Design review of a minibinder against a DUF3558 domain-containing protein

The starting design was a 64-residue minibinder that laid two helices across the strands and loops of its target, a DUF3558 domain-containing protein from Micromonospora. All structures and binding effects described here were computed, not measured.

Target sequence: MPAGANGGGSDGDGIDEGSGGNAAIPSCPFTPERASEIVGRAMHADGNCLFRDGNGVAILTVTLASELAGSATFAYSREQAGKRYEGVAAVDKGDQGYLAAGETEAEAVVISGAGAFTVQISSFASDAAANEALLRKLIAAIPG

Starting design: NSSLSPSELRAILRFLVYIREILINIWRNPRLSDGMYRRISRLLKILKRIWIRTAERLERAERQ

On the binder's first helix, Val17 and Arg20 met target Gly56 and Phe124, Glu21 paired with target Arg52, and Ile24, Trp27 and Arg28 covered a patch formed by target Arg84, Tyr85, Glu105 and Gln120. On its second helix, Tyr37 hydrogen-bonded to target Arg84, Lys45 touched target Glu103, and Leu47, Lys48 and Trp51 gathered around target Phe124.

Step 1. Leu44→Asn with Lys48→Ile was likely a major setback. On the second helix, Leu44 had only grazed the target, whereas Lys48 had formed a salt bridge with target Glu103 and a hydrogen bond to the backbone of target Ser126. The variant could not be placed reliably. Isoleucine can make neither bond, a plausible cause, although the substitutions were not tried separately.

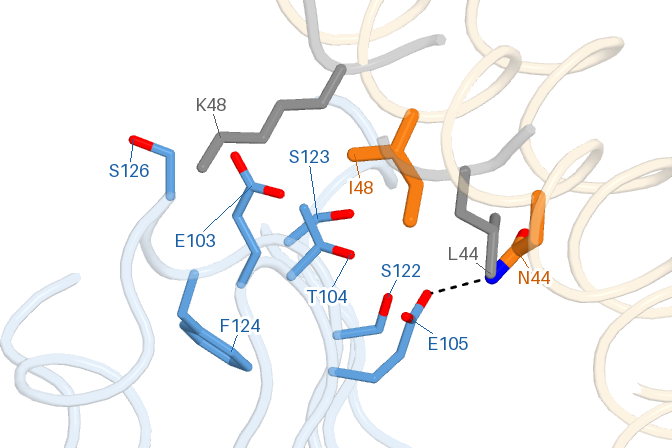
Lys48→Ile and Leu44→Asn near target Glu103, Phe124 and Ser126, with old side chains gray, new ones orange and target residues blue. These views use one predicted model apiece and draw its polar contacts as dashes; the description keeps to bonds found in a majority of the models.

Step 2. Put simply, Arg28→Asn was predicted to make the binder stick less tightly. Arg28 had rested against target Gln120, while Asn28 instead made a backbone hydrogen bond to target Arg84. The shorter side chain probably lacked the reach to keep the strand contact.

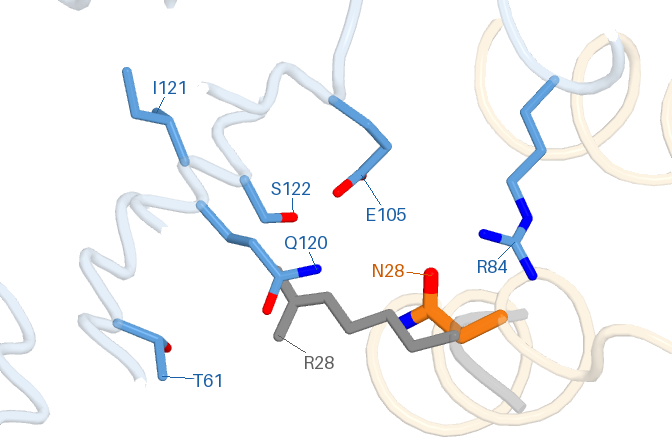
Arg28→Asn with target Arg84, Glu105 and Gln120.

Step 3. Predicted binding by the Val17→Ile variant resembled that of the best design so far. Both side chains lay against target Gly56 and Phe124, so the extra carbon apparently added little. Valine stayed.

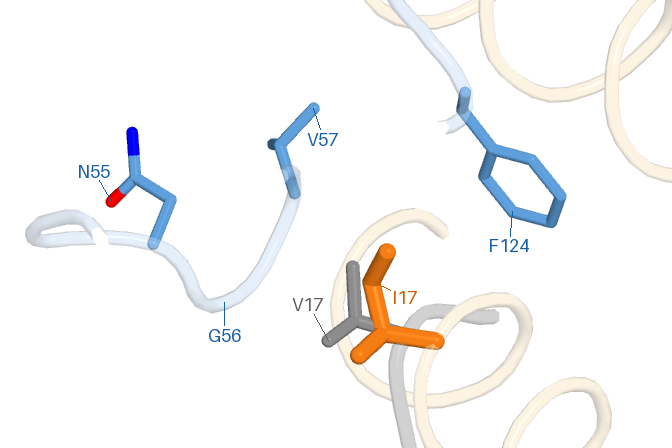
Val17→Ile beside target Gly56, Val57 and Phe124.

Step 4. If tested, Arg20→Val with Leu44→Val and Leu47→Pro would be expected to fall far behind the best design so far. Arg20 had hydrogen-bonded to the backbone of target Gly56 and Val57, and both it and Leu47 had touched target Phe124. No dependable binding arrangement emerged. Valine cannot replace those bonds and proline tends to disrupt a helix, so either change could have been responsible.

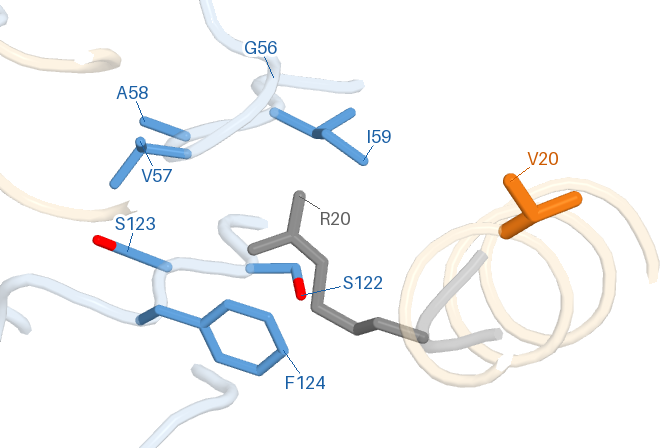
Arg20→Val, overlaid on the earlier pose, with target Gly56, Val57 and Phe124.

Step 5. Introducing Glu21→Trp, Trp27→Glu and Lys48→Thr gave much looser predicted binding. The binder's position became uncertain. The substitutions removed the salt-bridge partners of target Arg52 and Glu103 and put an acid where a ring had lain against target Glu105. Lost pairing and charge repulsion may both have contributed.

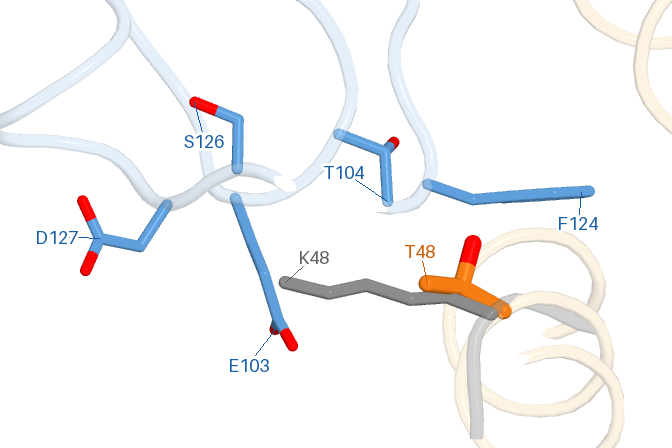
Lys48→Thr, overlaid on the earlier pose, with target Glu103, Thr104, Phe124 and Ser126.

Step 6. Arg20→Thr with Asp34→Gln was likely a large step backward. No convincing complex was modelled. Asp34, on the second helix, had only brushed target Lys83, so suspicion fell more on position 20, where threonine was probably too short to reach the target backbone.

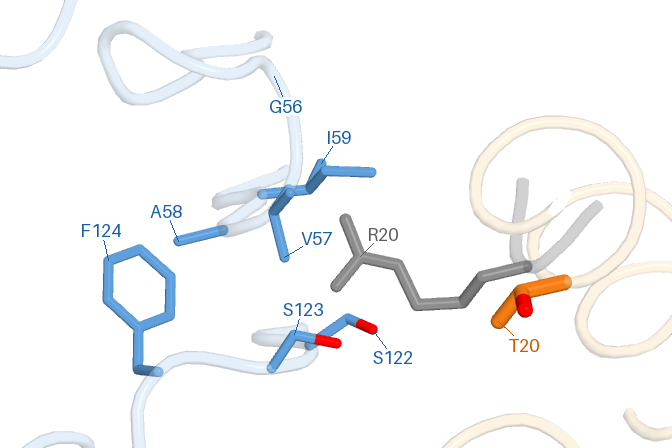
Arg20→Thr with target Gly56, Val57, Ser122 and Phe124.

Step 7. In short, Ile24→Thr was predicted to make the binder hold more tightly. Isoleucine had set a nonpolar side chain against Glu105 on a target strand. Threonine kept that contact and added a hydrogen bond, while binder Arg20 gained packing and a hydrogen bond with target Ser122. A small hydroxyl-bearing residue appeared to suit this polar patch, and Thr24 was carried forward.

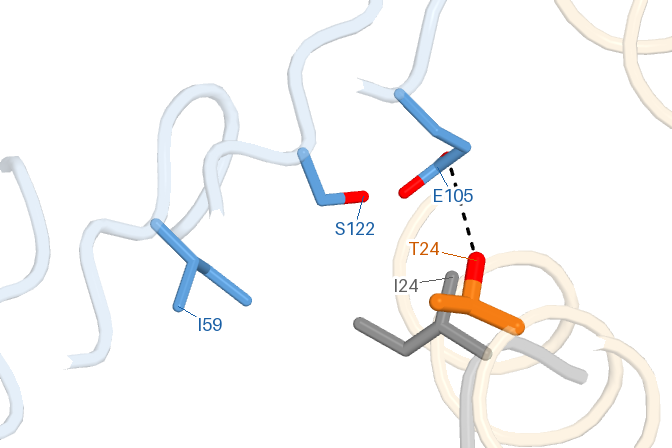
Ile24→Thr with target Ile59, Glu105 and Ser122.

Step 8. Computed binding by the variant with Glu21→Ser and Trp27→Phe surpassed that of the best design so far. Ser21 gave up the salt bridge to target Arg52 and the contact with target Ile59, while Phe27 kept tryptophan's partners, target Arg84, Tyr85 and Glu105. Binder Thr24 gained a hydrogen bond to target Ser122, and binder Asp34 and Leu44 settled against target Lys83 and Glu105, respectively. Smaller side chains may have let the helices seat better, but neither substitution could be credited alone. Both were kept.

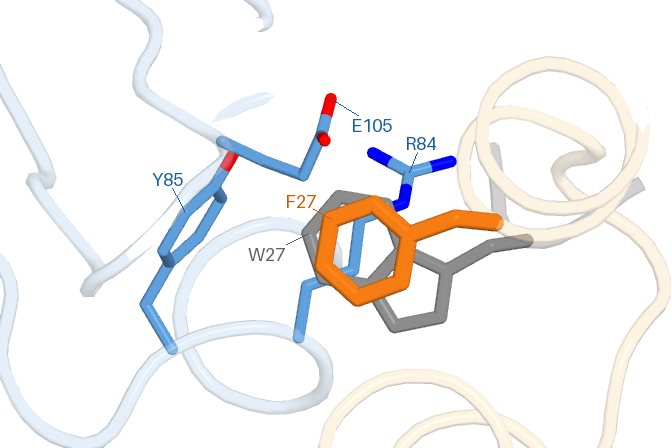
Trp27→Phe with target Arg84, Tyr85 and Glu105.

Step 9. Lys45→Val was likely a wash. Valine touched target Glu103 as lysine had, suggesting that a positive charge was unnecessary at this second-helix position. Lys45 remained.

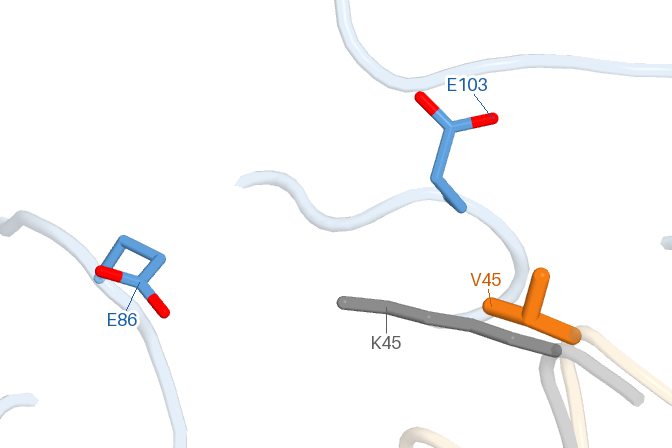
Lys45→Val near target Glu86 and Glu103.

Step 10. Put simply, Arg20→Trp, Tyr37→Trp and Leu44→Thr made the modelled binder stick far less tightly. Trp20 lay along target Val57 and Ser122 to Phe124 without arginine's hydrogen bonds. Trp37 left target Lys83 and reached target Tyr85 and Glu105, and Thr44 hydrogen-bonded to target Thr104. Meanwhile binder Thr24 lost its hold on target Glu105. The larger rings may have displaced contacts worth more than those gained.

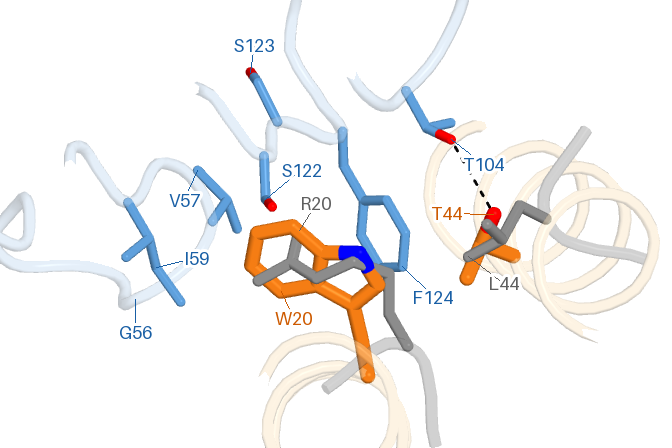
Arg20→Trp and Leu44→Thr with target Val57, Thr104, Ser122 and Phe124.

Step 11. Predicted binding with Arg20→Tyr, Arg28→Val and Lys48→Tyr trailed far behind that of the best design so far. The variant found no trustworthy fit. By this stage Arg28 had formed a salt bridge with target Glu105, alongside that of Lys48 with target Glu103. Removing these positive charges probably hurt beside the target's acids, though each substitution's share was unresolved.

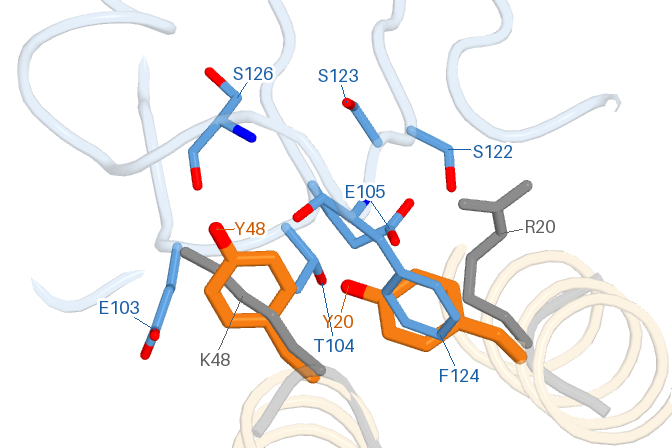
Lys48→Tyr and Arg20→Tyr, overlaid on the earlier pose, with target Glu103, Glu105, Ser122 and Phe124.

Step 12. In a test, Lys45→Tyr would be expected to come out far behind the best design so far. The binder shifted, with Tyr45 touching target Asn48 instead of Glu103. Packing was also lost between binder Asp34 and target Lys83, and between binder Lys48 and target Glu103. Since valine had been tolerated, the ring's bulk was a likelier cause than the missing charge.

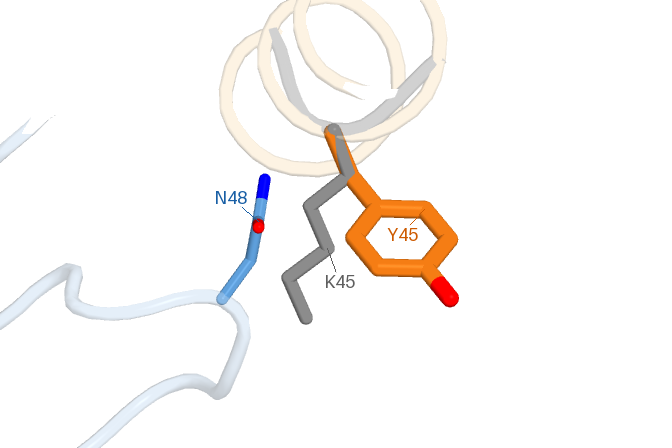
Lys45→Tyr beside target Asn48, with the old binder overlaid on the new pose.

Step 13. Introducing Arg20→Tyr alone led to much looser computed binding. Tyr20 made hydrogen bonds to the backbone of target Val57, Ser122 and Ser123, but the binder moved. Its Val17 came away from target Phe124 and its Thr24 from target Glu105. The ring seemed to win its own contacts at its neighbors' expense.

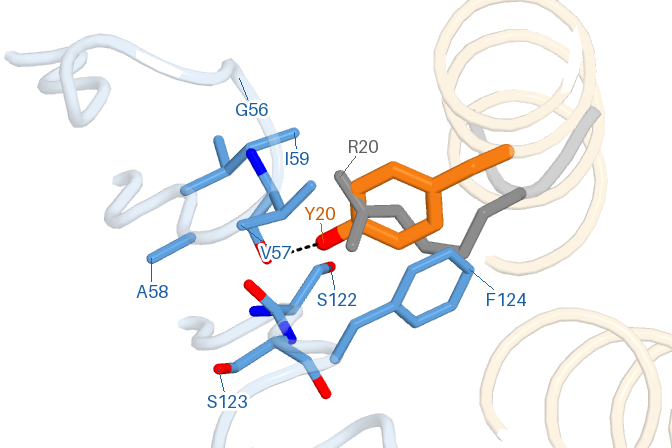
Arg20→Tyr with target Val57, Ile59, Ser122, Ser123 and Phe124.

Step 14. Val17→Ile, Arg20→Lys and Trp51→Tyr together were likely an improvement. Ile17 added a contact with target Val57. Lys20 let go of the backbone of target Gly56 and Val57 and bonded to both backbone and side chain of target Ser122. Tyr51 stayed against target Val57 and Phe124. Elsewhere, binder Leu44 reached target Thr104, and binder Arg28 lost its salt bridge. The group may have fitted better around target Phe124, although Val17→Ile had been neutral earlier and the others were not isolated. All three were carried forward.

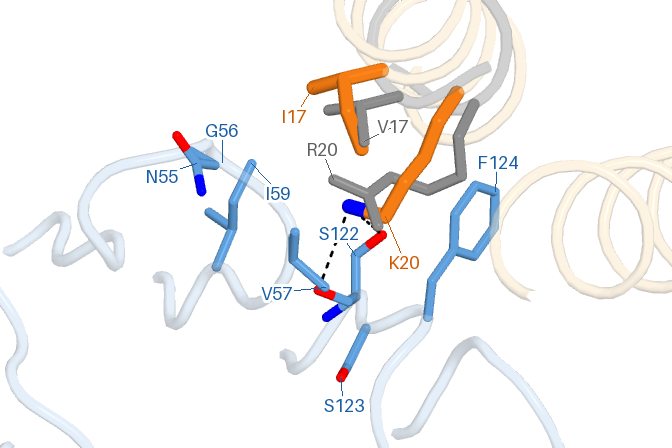
Arg20→Lys and Val17→Ile with target Gly56, Val57, Ser122 and Phe124.

Step 15. In plain terms, Ile17→Glu with Leu47→Phe was predicted to weaken the binder's grip greatly. Glu17 touched target Asn55 and Val57 but left target Gly56 and Phe124, while Phe47 kept leucine's contact with target Phe124. A carboxylate probably suited this largely nonpolar patch poorly, though crowding by the new ring could not be excluded.

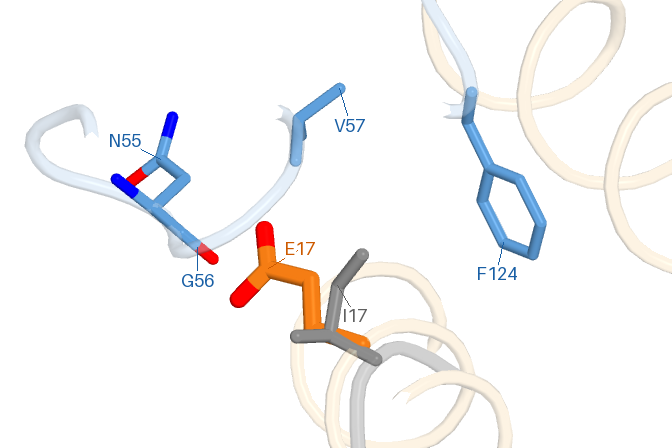
Ile17→Glu with target Asn55, Gly56, Val57 and Phe124.

Step 16. Modelled binding with Ser5→Thr, Asp34→Pro and Ile52→Gln resembled that of the best design so far. Position 5, in a loop, made no lasting contact either way, and Pro34 touched target Lys83 as aspartate had. Gln52 added a hydrogen bond to the backbone of target Phe124, and binder Lys20 one to that of target Gly56. Why these brought no benefit was unclear, and the substitutions were not kept.

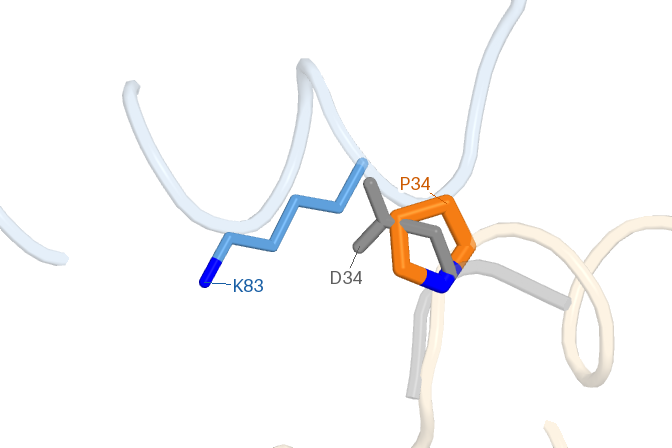
Asp34→Pro beside target Lys83.

Step 17. If tested, Lys20→Phe with Arg28→Leu would be expected to land far behind the best design so far. The binder could not be positioned with any certainty. Phenylalanine could not supply lysine's hydrogen bonds to target Ser122, and leucine offered less reach toward target Gln120. Both explanations agreed with earlier single substitutions at these positions.

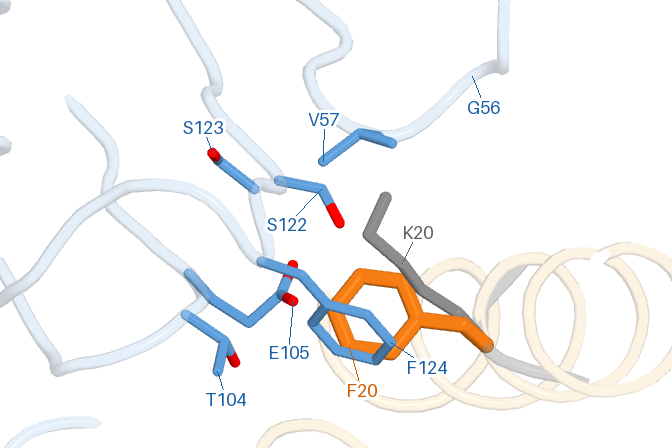
Lys20→Phe, overlaid on the earlier pose, with target Ser122, Ser123 and Phe124.

Step 18. Introducing Ile17→Thr, Phe27→Val and Arg28→Val produced far looser predicted binding. Thr17 hydrogen-bonded to the backbone of target Asn55 but left target Phe124. Val27 lost target Arg84 and Tyr85, and Val28 kept target Gln120 but lost its backbone bond to target Arg84. Binder Thr24 also parted from target Glu105. The smaller side chains probably left the first helix poorly supported.

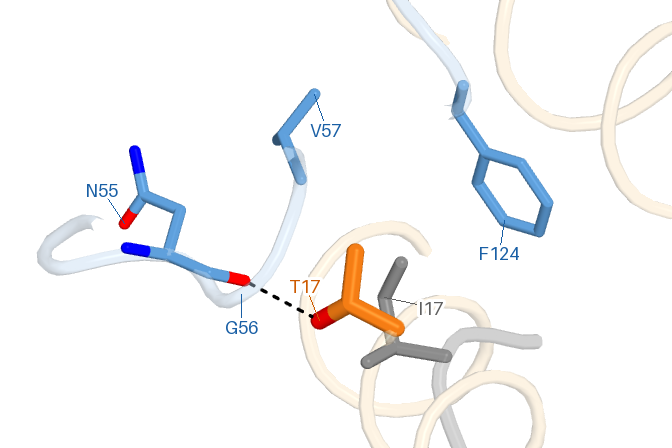
Ile17→Thr with target Asn55, Gly56, Val57 and Phe124.

Step 19. Pro30→Ala likely made little difference. The proline, in the loop between the binder's helices, had only skimmed target Tyr76, Gln80 and Arg84, and alanine just grazed the last of these. There was apparently little to gain or lose, and Pro30 stayed.

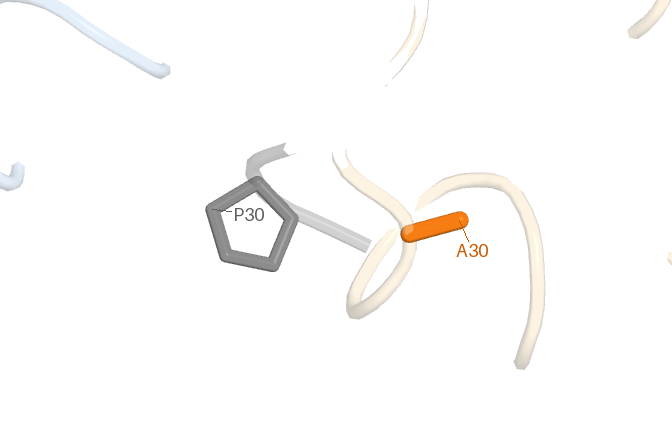
Pro30→Ala, with the old binder overlaid on the new pose and no target residue near enough to draw.

The best design overall came from step 14 and carried Val17→Ile, Arg20→Lys, Glu21→Ser, Ile24→Thr, Trp27→Phe and Trp51→Tyr. It was predicted to bind far better than the starting design, with a confidently modelled interface.

Final design: NSSLSPSELRAILRFLIYIKSILTNIFRNPRLSDGMYRRISRLLKILKRIYIRTAERLERAERQ

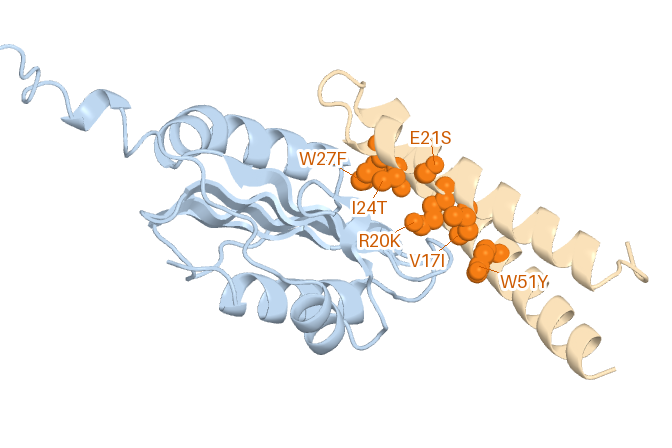
The whole final complex, with the target pale blue, the binder pale orange and side chains that differ from the start as orange spheres.

The predictions favored a binder that surrounded target Phe124 and neighboring Val57 with nonpolar side chains at positions 17 and 47 and an aromatic ring at 51. At binder position 20 they favored lysine or arginine, flexible residues able to donate hydrogen bonds to the target backbone. At 24, threonine bonding to target Glu105 gave the only gain traced to a single substitution. The better designs also kept a ring at 27 against target Arg84 and Tyr85, Arg28 against target Gln120, and Lys48 paired with target Glu103, although positions 27 and 48 were only changed in combinations. Binder Tyr37 and Leu44 added further packing.

The salt bridge from binder Glu21 appeared dispensable, and positions 5, 30, 34 and 52 showed room for change. The predictions argued most directly against tyrosine at 20 or 45 and asparagine at 28. With less certainty, they disfavored other rings or short side chains at 20, polar residues at 17, loss of the ring at 27 or the lysine at 48, and proline at 47.